# Side-chain requirements of a minibinder for a Thermofilum MoaD/ThiS family protein

The target is a MoaD/ThiS family protein from Thermofilum, or possibly one domain of it. Members of this family are small, ubiquitin-like sulfur carriers.

Target sequence: MRLLEVTVKYISLFRDITARREEVVELPEGARLQDLVNLLSERYSGLKEYLERGDFVALVNGKVAELEEELLGNSEVVLMPPISGG

The starting design is a 91-residue minibinder: SLKAIQVKDYVIYLKDGILYLRDLKTGEESTSESAFILKGLSKSDREELKTLVKELLESNGISVEVVIQDPDSLVFHAPKTDTYYVFLFEN

Co-folded model of the target and the binder:
Amino acid sequence: MRLLEVTVKYISLFRDITARREEVVELPEGARLQDLVNLLSERYSGLKEYLERGDFVALVNGKVAELEEELLGNSEVVLMPPISGG
Amino acid sequence: SLKAIQVKDYVIYLKDGILYLRDLKTGEESTSESAFILKGLSKSDREELKTLVKELLESNGISVEVVIQDPDSLVFHAPKTDTYYVFLFEN
Repeated sequence: MRLLEVTVKYISLFRDITARREEVVELPEGARLQDLVNLLSERYSGLKEYLERGDFVALVNGKVAELEEELLGNSEVVLMPPISGG
Repeated sequence: SLKAIQVKDYVIYLKDGILYLRDLKTGEESTSESAFILKGLSKSDREELKTLVKELLESNGISVEVVIQDPDSLVFHAPKTDTYYVFLFEN
């Protein structure tokens, strides 16, 4: 099985919940943003509520991405809370 | 319209709708395809950055809102194109 790595960066509340600025996550080749989101929901119980409700913005290599977006190796994924309130 | 701004040792400029960050100490350059990482900015430097980036973008026809501002991050959103500009601060 071939694996790829993505760098995930956590912004604002998500940085507080995960206690991380960033981490490298391994995923099977062909993984989509949904797969990363599912993995992080299981890894961080505090994120699960937000991620399951779709209460987040994800940027893949600087561009807003939908859950169906296929991830490529060495991609950067920025996760932040939704922008309501800004 | 503004072509560039500078805060401390960082120059930010807009080219073909893309923001670039140049670190004058290292010569390294990055684009908004990654979160921008800026080191050694004081609280006042970060406020200046907020003001000048907004001026740079808006003078070039890109209307933005600050949607996240905390001690470690500053995020602009351009609703028209659904574009985000992410600045992360490190010591």

The site on the target combines hydrophobic strand residues (Ile11, Val57, Leu59, Val78 and Met80) with Val64 and Ile83 from loops. It also includes the target's Lys9, Ser12, Arg15, Arg21, Gly62 and Glu76, which offer charges and hydrogen-bonding groups.

Each mutant is made from, and compared with, the best design so far, called the baseline. Mutations are always in the binder, and target residues are identified as such. All structures and binding effects described here are computed estimates that experiments would have to confirm.

## 1. Asp82Glu + Tyr84Glu

Predicted affinity falls sharply with Asp82Glu + Tyr84Glu, and the model cannot place the binder reliably. Asp82 only grazes target Val64, whereas Tyr84 lies on a strand against target Val57, Leu59, Val64, Met80 and Ile83. A carboxylate is costly to bury among such residues, so Tyr84Glu is the likelier cause, although the pair does not isolate it.

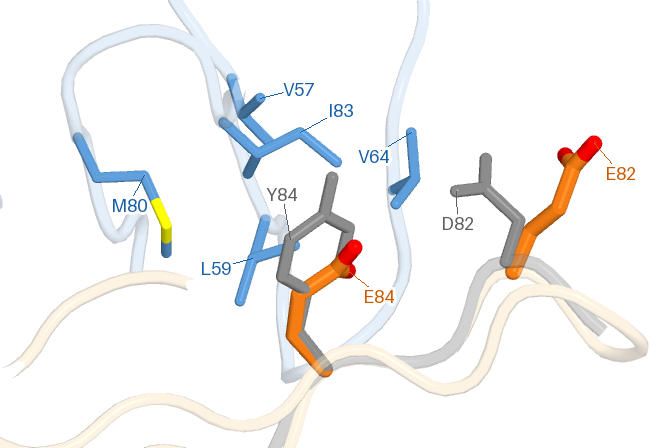
Tyr84Glu and Asp82Glu, laid onto the earlier pose near target Val57, Leu59, Val64, Met80 and Ile83, with old side chains gray, new ones orange and target residues blue. In every panel, a dashed line is a polar contact in that particular model; some don't hold up in repeat predictions, and the text doesn't count them.

## 2. His77Tyr + Leu88Glu

His77Tyr + Leu88Glu gives a large predicted loss, leaving the binding mode uncertain. In the baseline, His77 rests on target Ile83 and Leu88 on target Ile11. Glutamate puts a charge at a hydrophobic contact, and tyrosine needs more room than histidine. Either could be responsible.

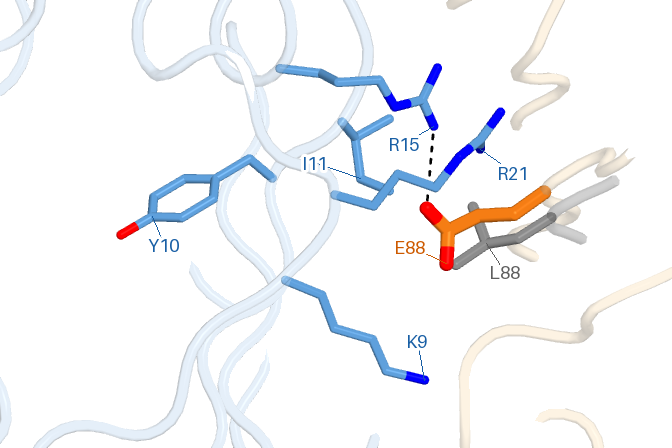
Leu88Glu with target Lys9, Tyr10, Ile11, Arg15 and Arg21.

## 3. Ala35Val + Asp70Ser

By the model, Ala35Val + Asp70Ser is far less likely to bind, and no dependable complex emerges. The loop residue Ala35 makes a backbone hydrogen bond to target Glu76, while Asp70 brushes target Ser12. A branched valine might crowd the loop, and serine removes a negative charge from an arginine-bearing part of the site.

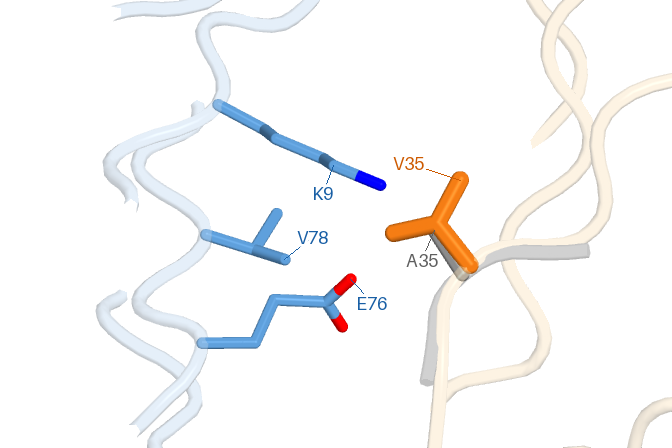
Ala35Val with target Lys9, Glu76 and Val78.

## 4. Asp70Gln + Tyr84Ser

With Asp70Gln + Tyr84Ser, predicted affinity decreases steeply and the binder has no well-defined position. Serine is too short to cover the hydrophobic patch beneath Tyr84, while glutamine neutralizes position 70, beside target Ser12. The two effects cannot be separated.

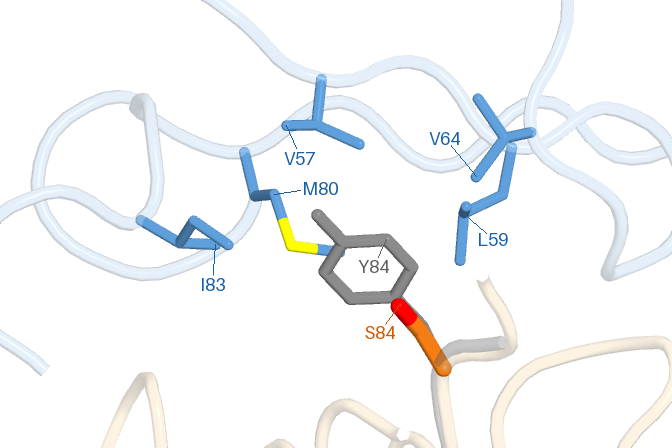
Tyr84Ser, laid onto the earlier pose, with target Val57, Leu59, Val64, Met80 and Ile83.

## 5. Tyr84His

Tyr84His alone produces a large predicted loss, again without a reliable placement. Histidine keeps an aromatic ring, but a smaller and more polar one. Together with the glutamate and serine mutants, this suggests that the patch around target Leu59 and Met80 needs a broad, mostly nonpolar partner.

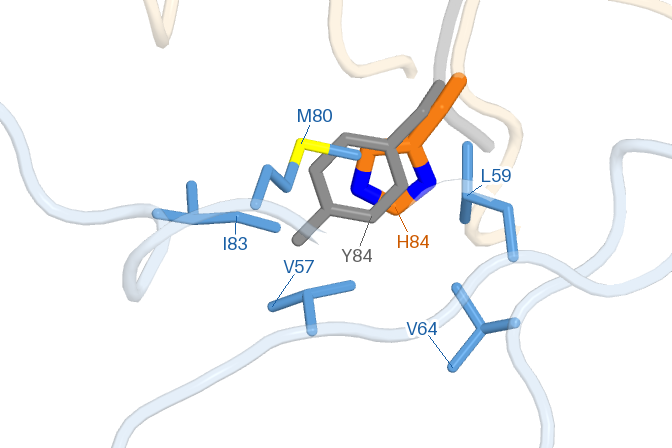
Tyr84His with target Val57, Leu59, Val64, Met80 and Ile83.

## 6. Ala35Pro + Glu47Lys

Ala35Pro + Glu47Lys leaves predicted affinity essentially unchanged, so the baseline stays. Proline gives up the backbone hydrogen bond to target Glu76 but settles against target Lys9 and Val78. Helical position 47 has no lasting target contact in either form.

Elsewhere, binder Ser34 bonds to target Glu76, Asp70 bonds to target Ser12, and Asp82 packs against target Val64. Meanwhile Ile68 leaves target Ile11, Val75 leaves target Met80, and Asp72 loses its salt bridge to target Arg21. These exchanges appear to balance.

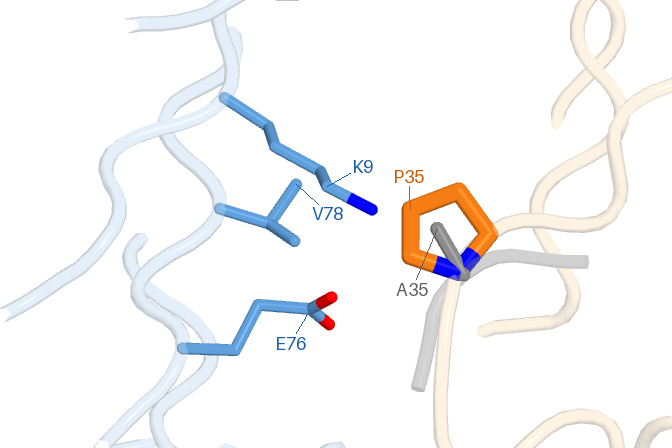
Ala35Pro with target Lys9, Glu76 and Val78.

## 7. Glu65Met + Asp82Asn

Predicted affinity rises with Glu65Met + Asp82Asn, which becomes the baseline. Glu65 only skims target Gly86, and Met65 has no persistent contact. Asn82 grazes target Val64 just as aspartate does. The contacts do not explain the gain, though shedding negative charge at the rim of the interface may help.

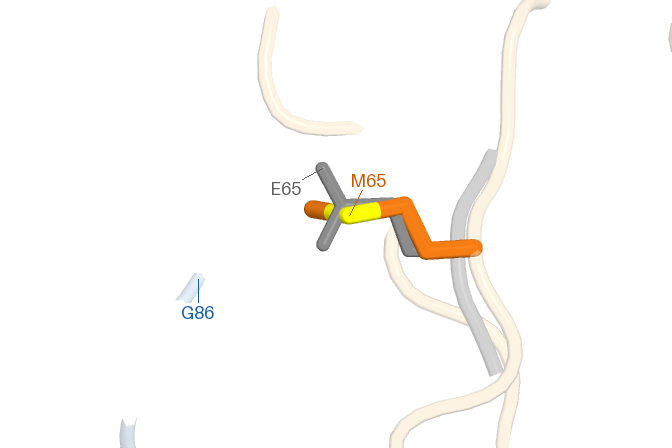
Glu65Met with target Gly86.

## 8. Ser73Asp

Ser73Asp brings no clear predicted gain or loss and is not retained. Serine scarcely reaches target Ile11, whereas aspartate packs against it, bonds to the backbone of target Ser12 and forms a salt bridge with target Arg15. Binder Asp70 also engages target Ser12. However, binder Asp72 loses its packing and salt bridge with that same arginine, so the new carboxylate seems to replace an existing partner.

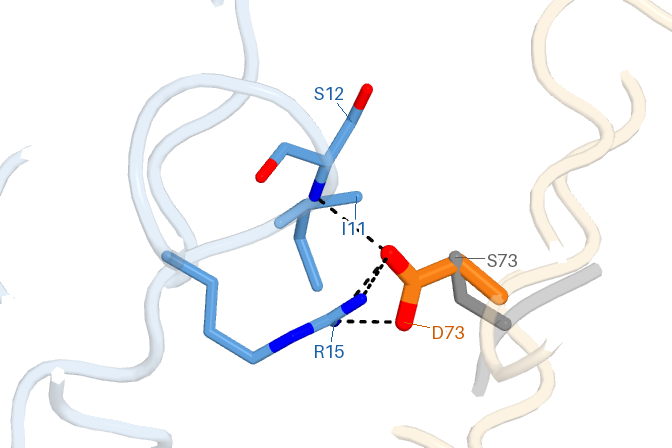
Ser73Asp with target Ile11, Ser12 and Arg15.

## 9. Glu33Asn + Asp70Ser

A large predicted loss follows Glu33Asn + Asp70Ser. Asn33 preserves the hydrogen bond between its backbone and that of target Gly62. In the current baseline, Asp70 forms a salt bridge with target Arg15, and Ser70 keeps no stable contact. The missing charge pair is the more plausible cause.

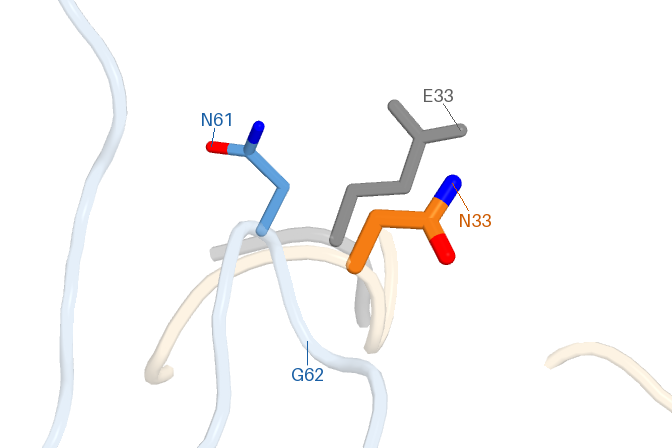
Glu33Asn with target Asn61 and Gly62.

## 10. Ser34Thr + Asp70Asn

Ser34Thr + Asp70Asn is much less likely to bind, by the model. Thr34 fits against target Glu76 more closely than serine does. Asn70 trades the salt bridge with target Arg15 for a hydrogen bond to target Ser12, and binder Asp72 loses its bridge to target Arg21. Because asparagine nearly matches aspartate in shape, the result points toward charge as the important property at position 70.

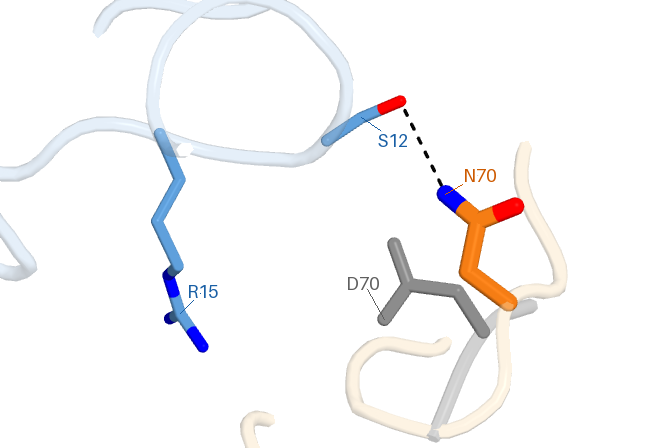
Asp70Asn with target Ser12 and Arg15.

## 11. Phe89Gln

Predicted affinity holds steady with Phe89Gln, and the baseline is kept. Phe89 makes a backbone hydrogen bond to target Arg21, which Gln89 only just reaches. Neither that bond nor the aromatic ring appears essential.

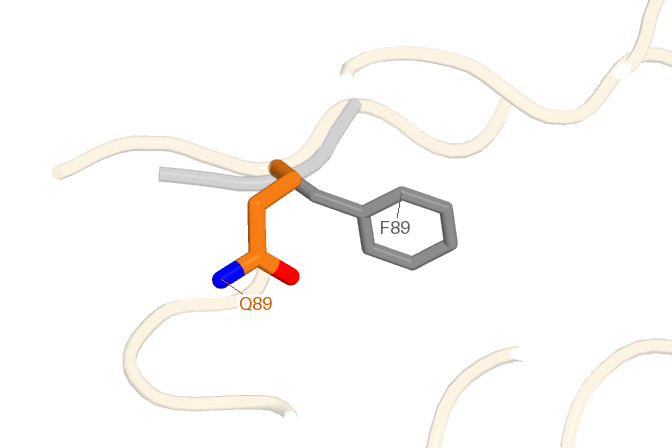
Phe89Gln, with no target residue close enough to be drawn.

## 12. Glu33Gln + Asp72Thr

For Glu33Gln + Asp72Thr, predicted affinity decreases. Gln33 retains the backbone bond to target Gly62. The loop residue Asp72 packs against and forms salt bridges with target Arg15 and Arg21, whereas Thr72 keeps only packing and a hydrogen bond with the former. Binder Phe89 also loses its bond to target Arg21, while His77 gains packing on target Ile83. A weaker hold on the arginines may contribute to the loss.

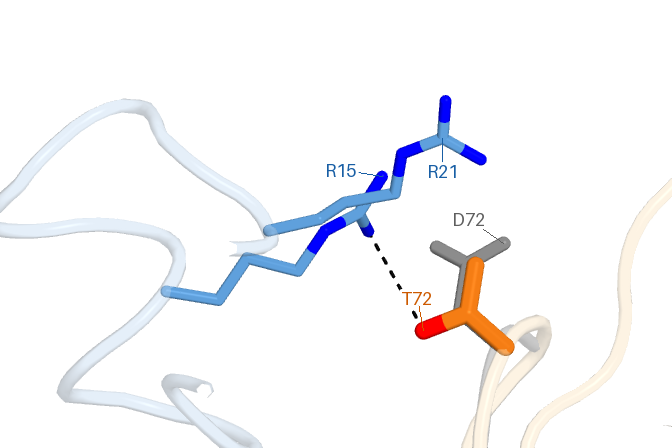
Asp72Thr with target Arg15 and Arg21.

## 13. Ser32Asn + Asn82Gln

Ser32Asn + Asn82Gln registers as a predicted loss. Both side chains grow, yet position 32 still only brushes target Gly62, and position 82 target Val64. These marginal contacts offer no explanation.

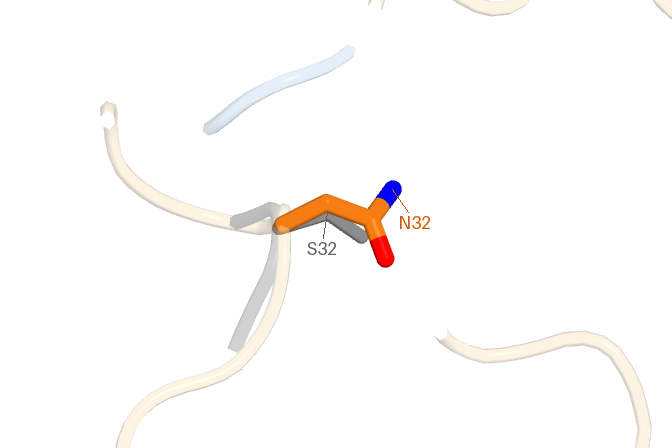
Ser32Asn, with no target residue close enough to be drawn.

## 14. Glu33Leu + Asp72Tyr

By the model, Glu33Leu + Asp72Tyr is about as likely to bind as the baseline, which it does not replace. Leu33 maintains the backbone bond to target Gly62. Tyr72 forfeits the salt bridges but packs against target Arg15. A negative charge at position 72 is therefore not indispensable. An aromatic ring against arginine may compensate in a way that threonine cannot, though Leu33 could also contribute.

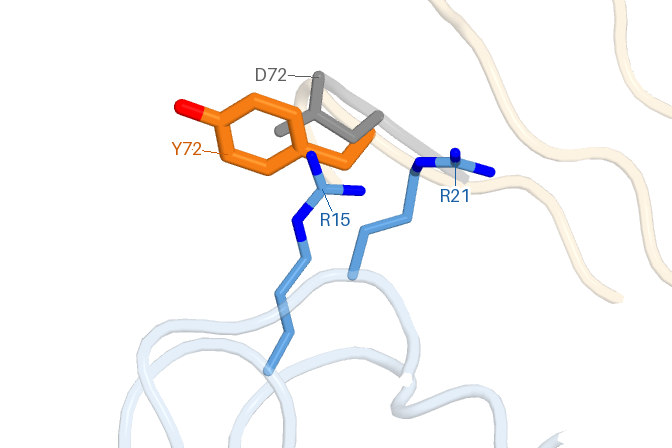
Asp72Tyr with target Arg15 and Arg21.

## 15. Glu33Gly + Asp70Val

Predicted affinity falls a long way with Glu33Gly + Asp70Val. Gly33 still bonds to the backbone of target Gly62, although it may loosen the loop. Val70 cannot pair with target Arg15 and makes only glancing contact with target Ser12. Every mutant lacking Asp70 shows a large predicted loss, but each also carries a second mutation.

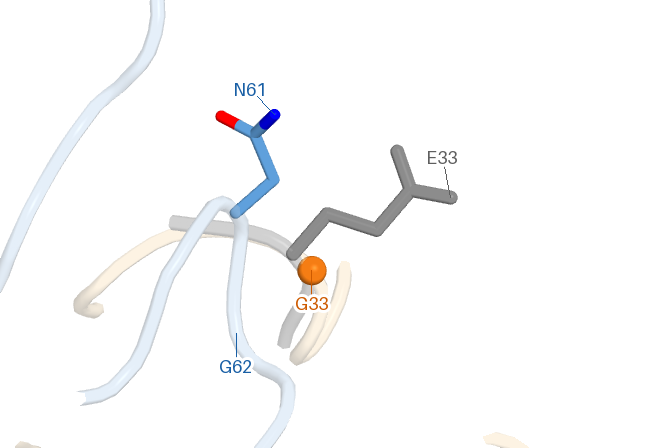
Glu33Gly with target Asn61 and Gly62.

## 16. Ile37Met

Ile37Met makes no appreciable difference to predicted affinity and is set aside. Both residues sit on a strand at the very limit of contact with target Lys9, so exchanging one hydrophobic side chain for another changes little at the interface.

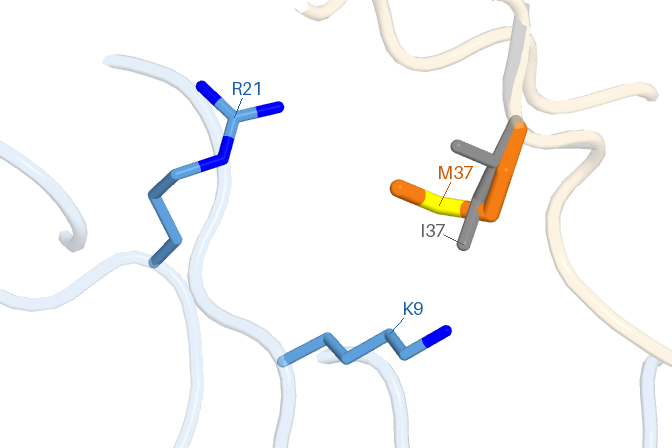
Ile37Met with target Lys9 and Arg21.

## 17. Glu33Pro

With Glu33Pro, predicted affinity decreases greatly. Position 33 loses its backbone bond to target Gly62 and now only grazes that residue and target Asn61. Binder Ser34 picks up bonds to target Gly62 and Glu76 and packs against the latter, apparently without making up the deficit. Proline lacks an amide hydrogen and restricts the backbone, which probably explains why it alone, of the residues tried here, breaks the bond.

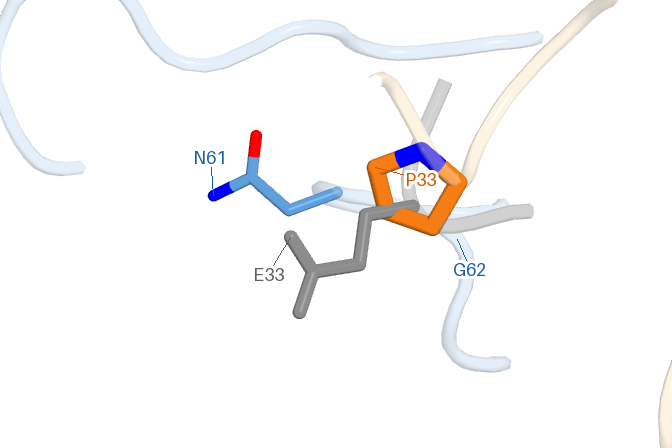
Glu33Pro with target Asn61 and Gly62.

## 18. Val67Trp + Phe89Asp

Val67Trp + Phe89Asp is less likely to bind, according to the model. Val67 rests on target Ile83. Trp67 instead packs against target Met80 and Pro82 and bonds to the backbones of target Pro82 and Ser84, while binder Ile68 gains contact with target Pro81. Asp89 loses the bond to target Arg21, but so does the neutral Phe89Gln mutant. The cost may therefore lie in accommodating tryptophan or in the new charge at position 89.

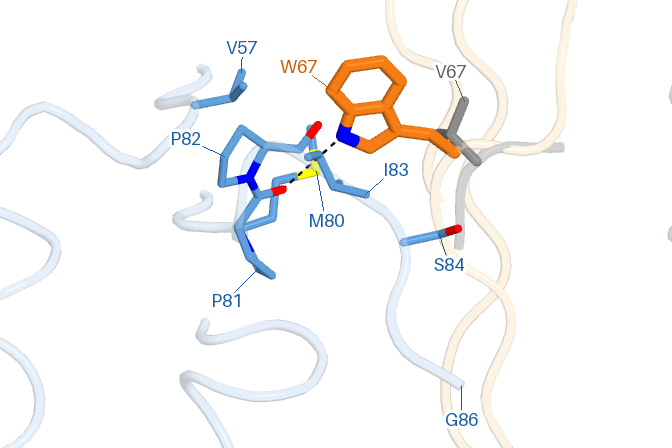
Val67Trp with target Val57, Met80, Pro81, Pro82, Ile83, Ser84 and Gly86.

## 19. Ala4Pro

Ala4Pro yields a large predicted gain and becomes the baseline. Neither alanine nor proline at this loop position has sustained contact with the target, so the interface does not explain the result. Proline may stiffen the loop and steady the binder's fold.

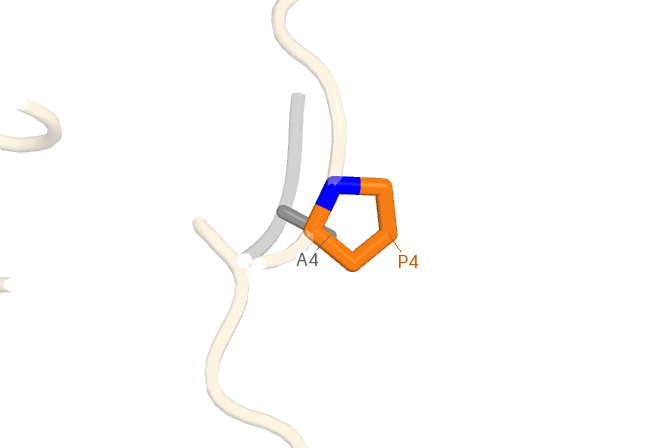
Ala4Pro, with no target residue close enough to be drawn.

## The final design and what the predictions favor

The best design overall carries Ala4Pro + Glu65Met + Asp82Asn. Its predicted affinity is far above that of the starting design, and its interface is modelled with confidence.

Final sequence: SLKPIQVKDYVIYLKDGILYLRDLKTGEESTSESAFILKGLSKSDREELKTLVKELLESNGISVMVVIQDPDSLVFHAPKTNTYYVFLFEN

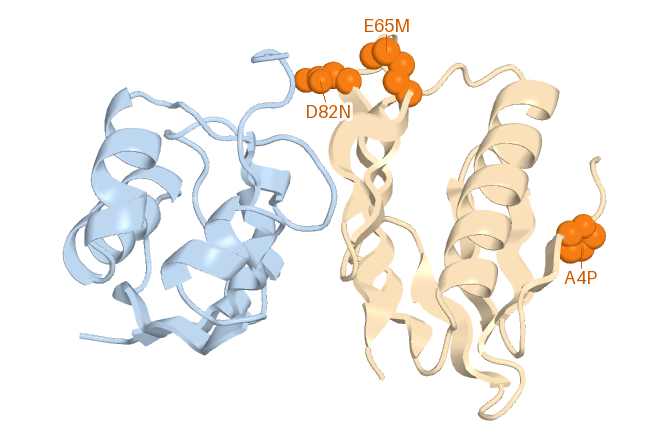
The final complex, with the target pale blue, the binder pale orange and the side chains that differ from the start as orange spheres.

The predictions favor a hydrophobic face centered on binder Tyr84, whose large ring covers target Val57, Leu59, Val64, Met80 and Ile83. Smaller, more polar or charged residues fare badly there. Binder Val67, Ile68, Val75 and Leu88 extend the nonpolar surface over target Ile11, Met80 and Ile83, and mutants carrying tryptophan at 67 or glutamate at 88 are disfavored.

Near target Arg15 and Arg21, the model favors keeping binder Asp70, although its salt bridge is not a consistent feature and it is never mutated alone. Binder position 72 suits aspartate and appears to tolerate tyrosine, while an extra carboxylate at 73 adds nothing overall. Binder position 33 needs a backbone able to bond with target Gly62, so proline should be avoided there, even though it is tolerated at 35.

The predicted gains come from outside this core, with neutral residues at binder positions 65 and 82, tested together, and proline at position 4. Additional contacts alone do not bring higher predicted affinity against this target.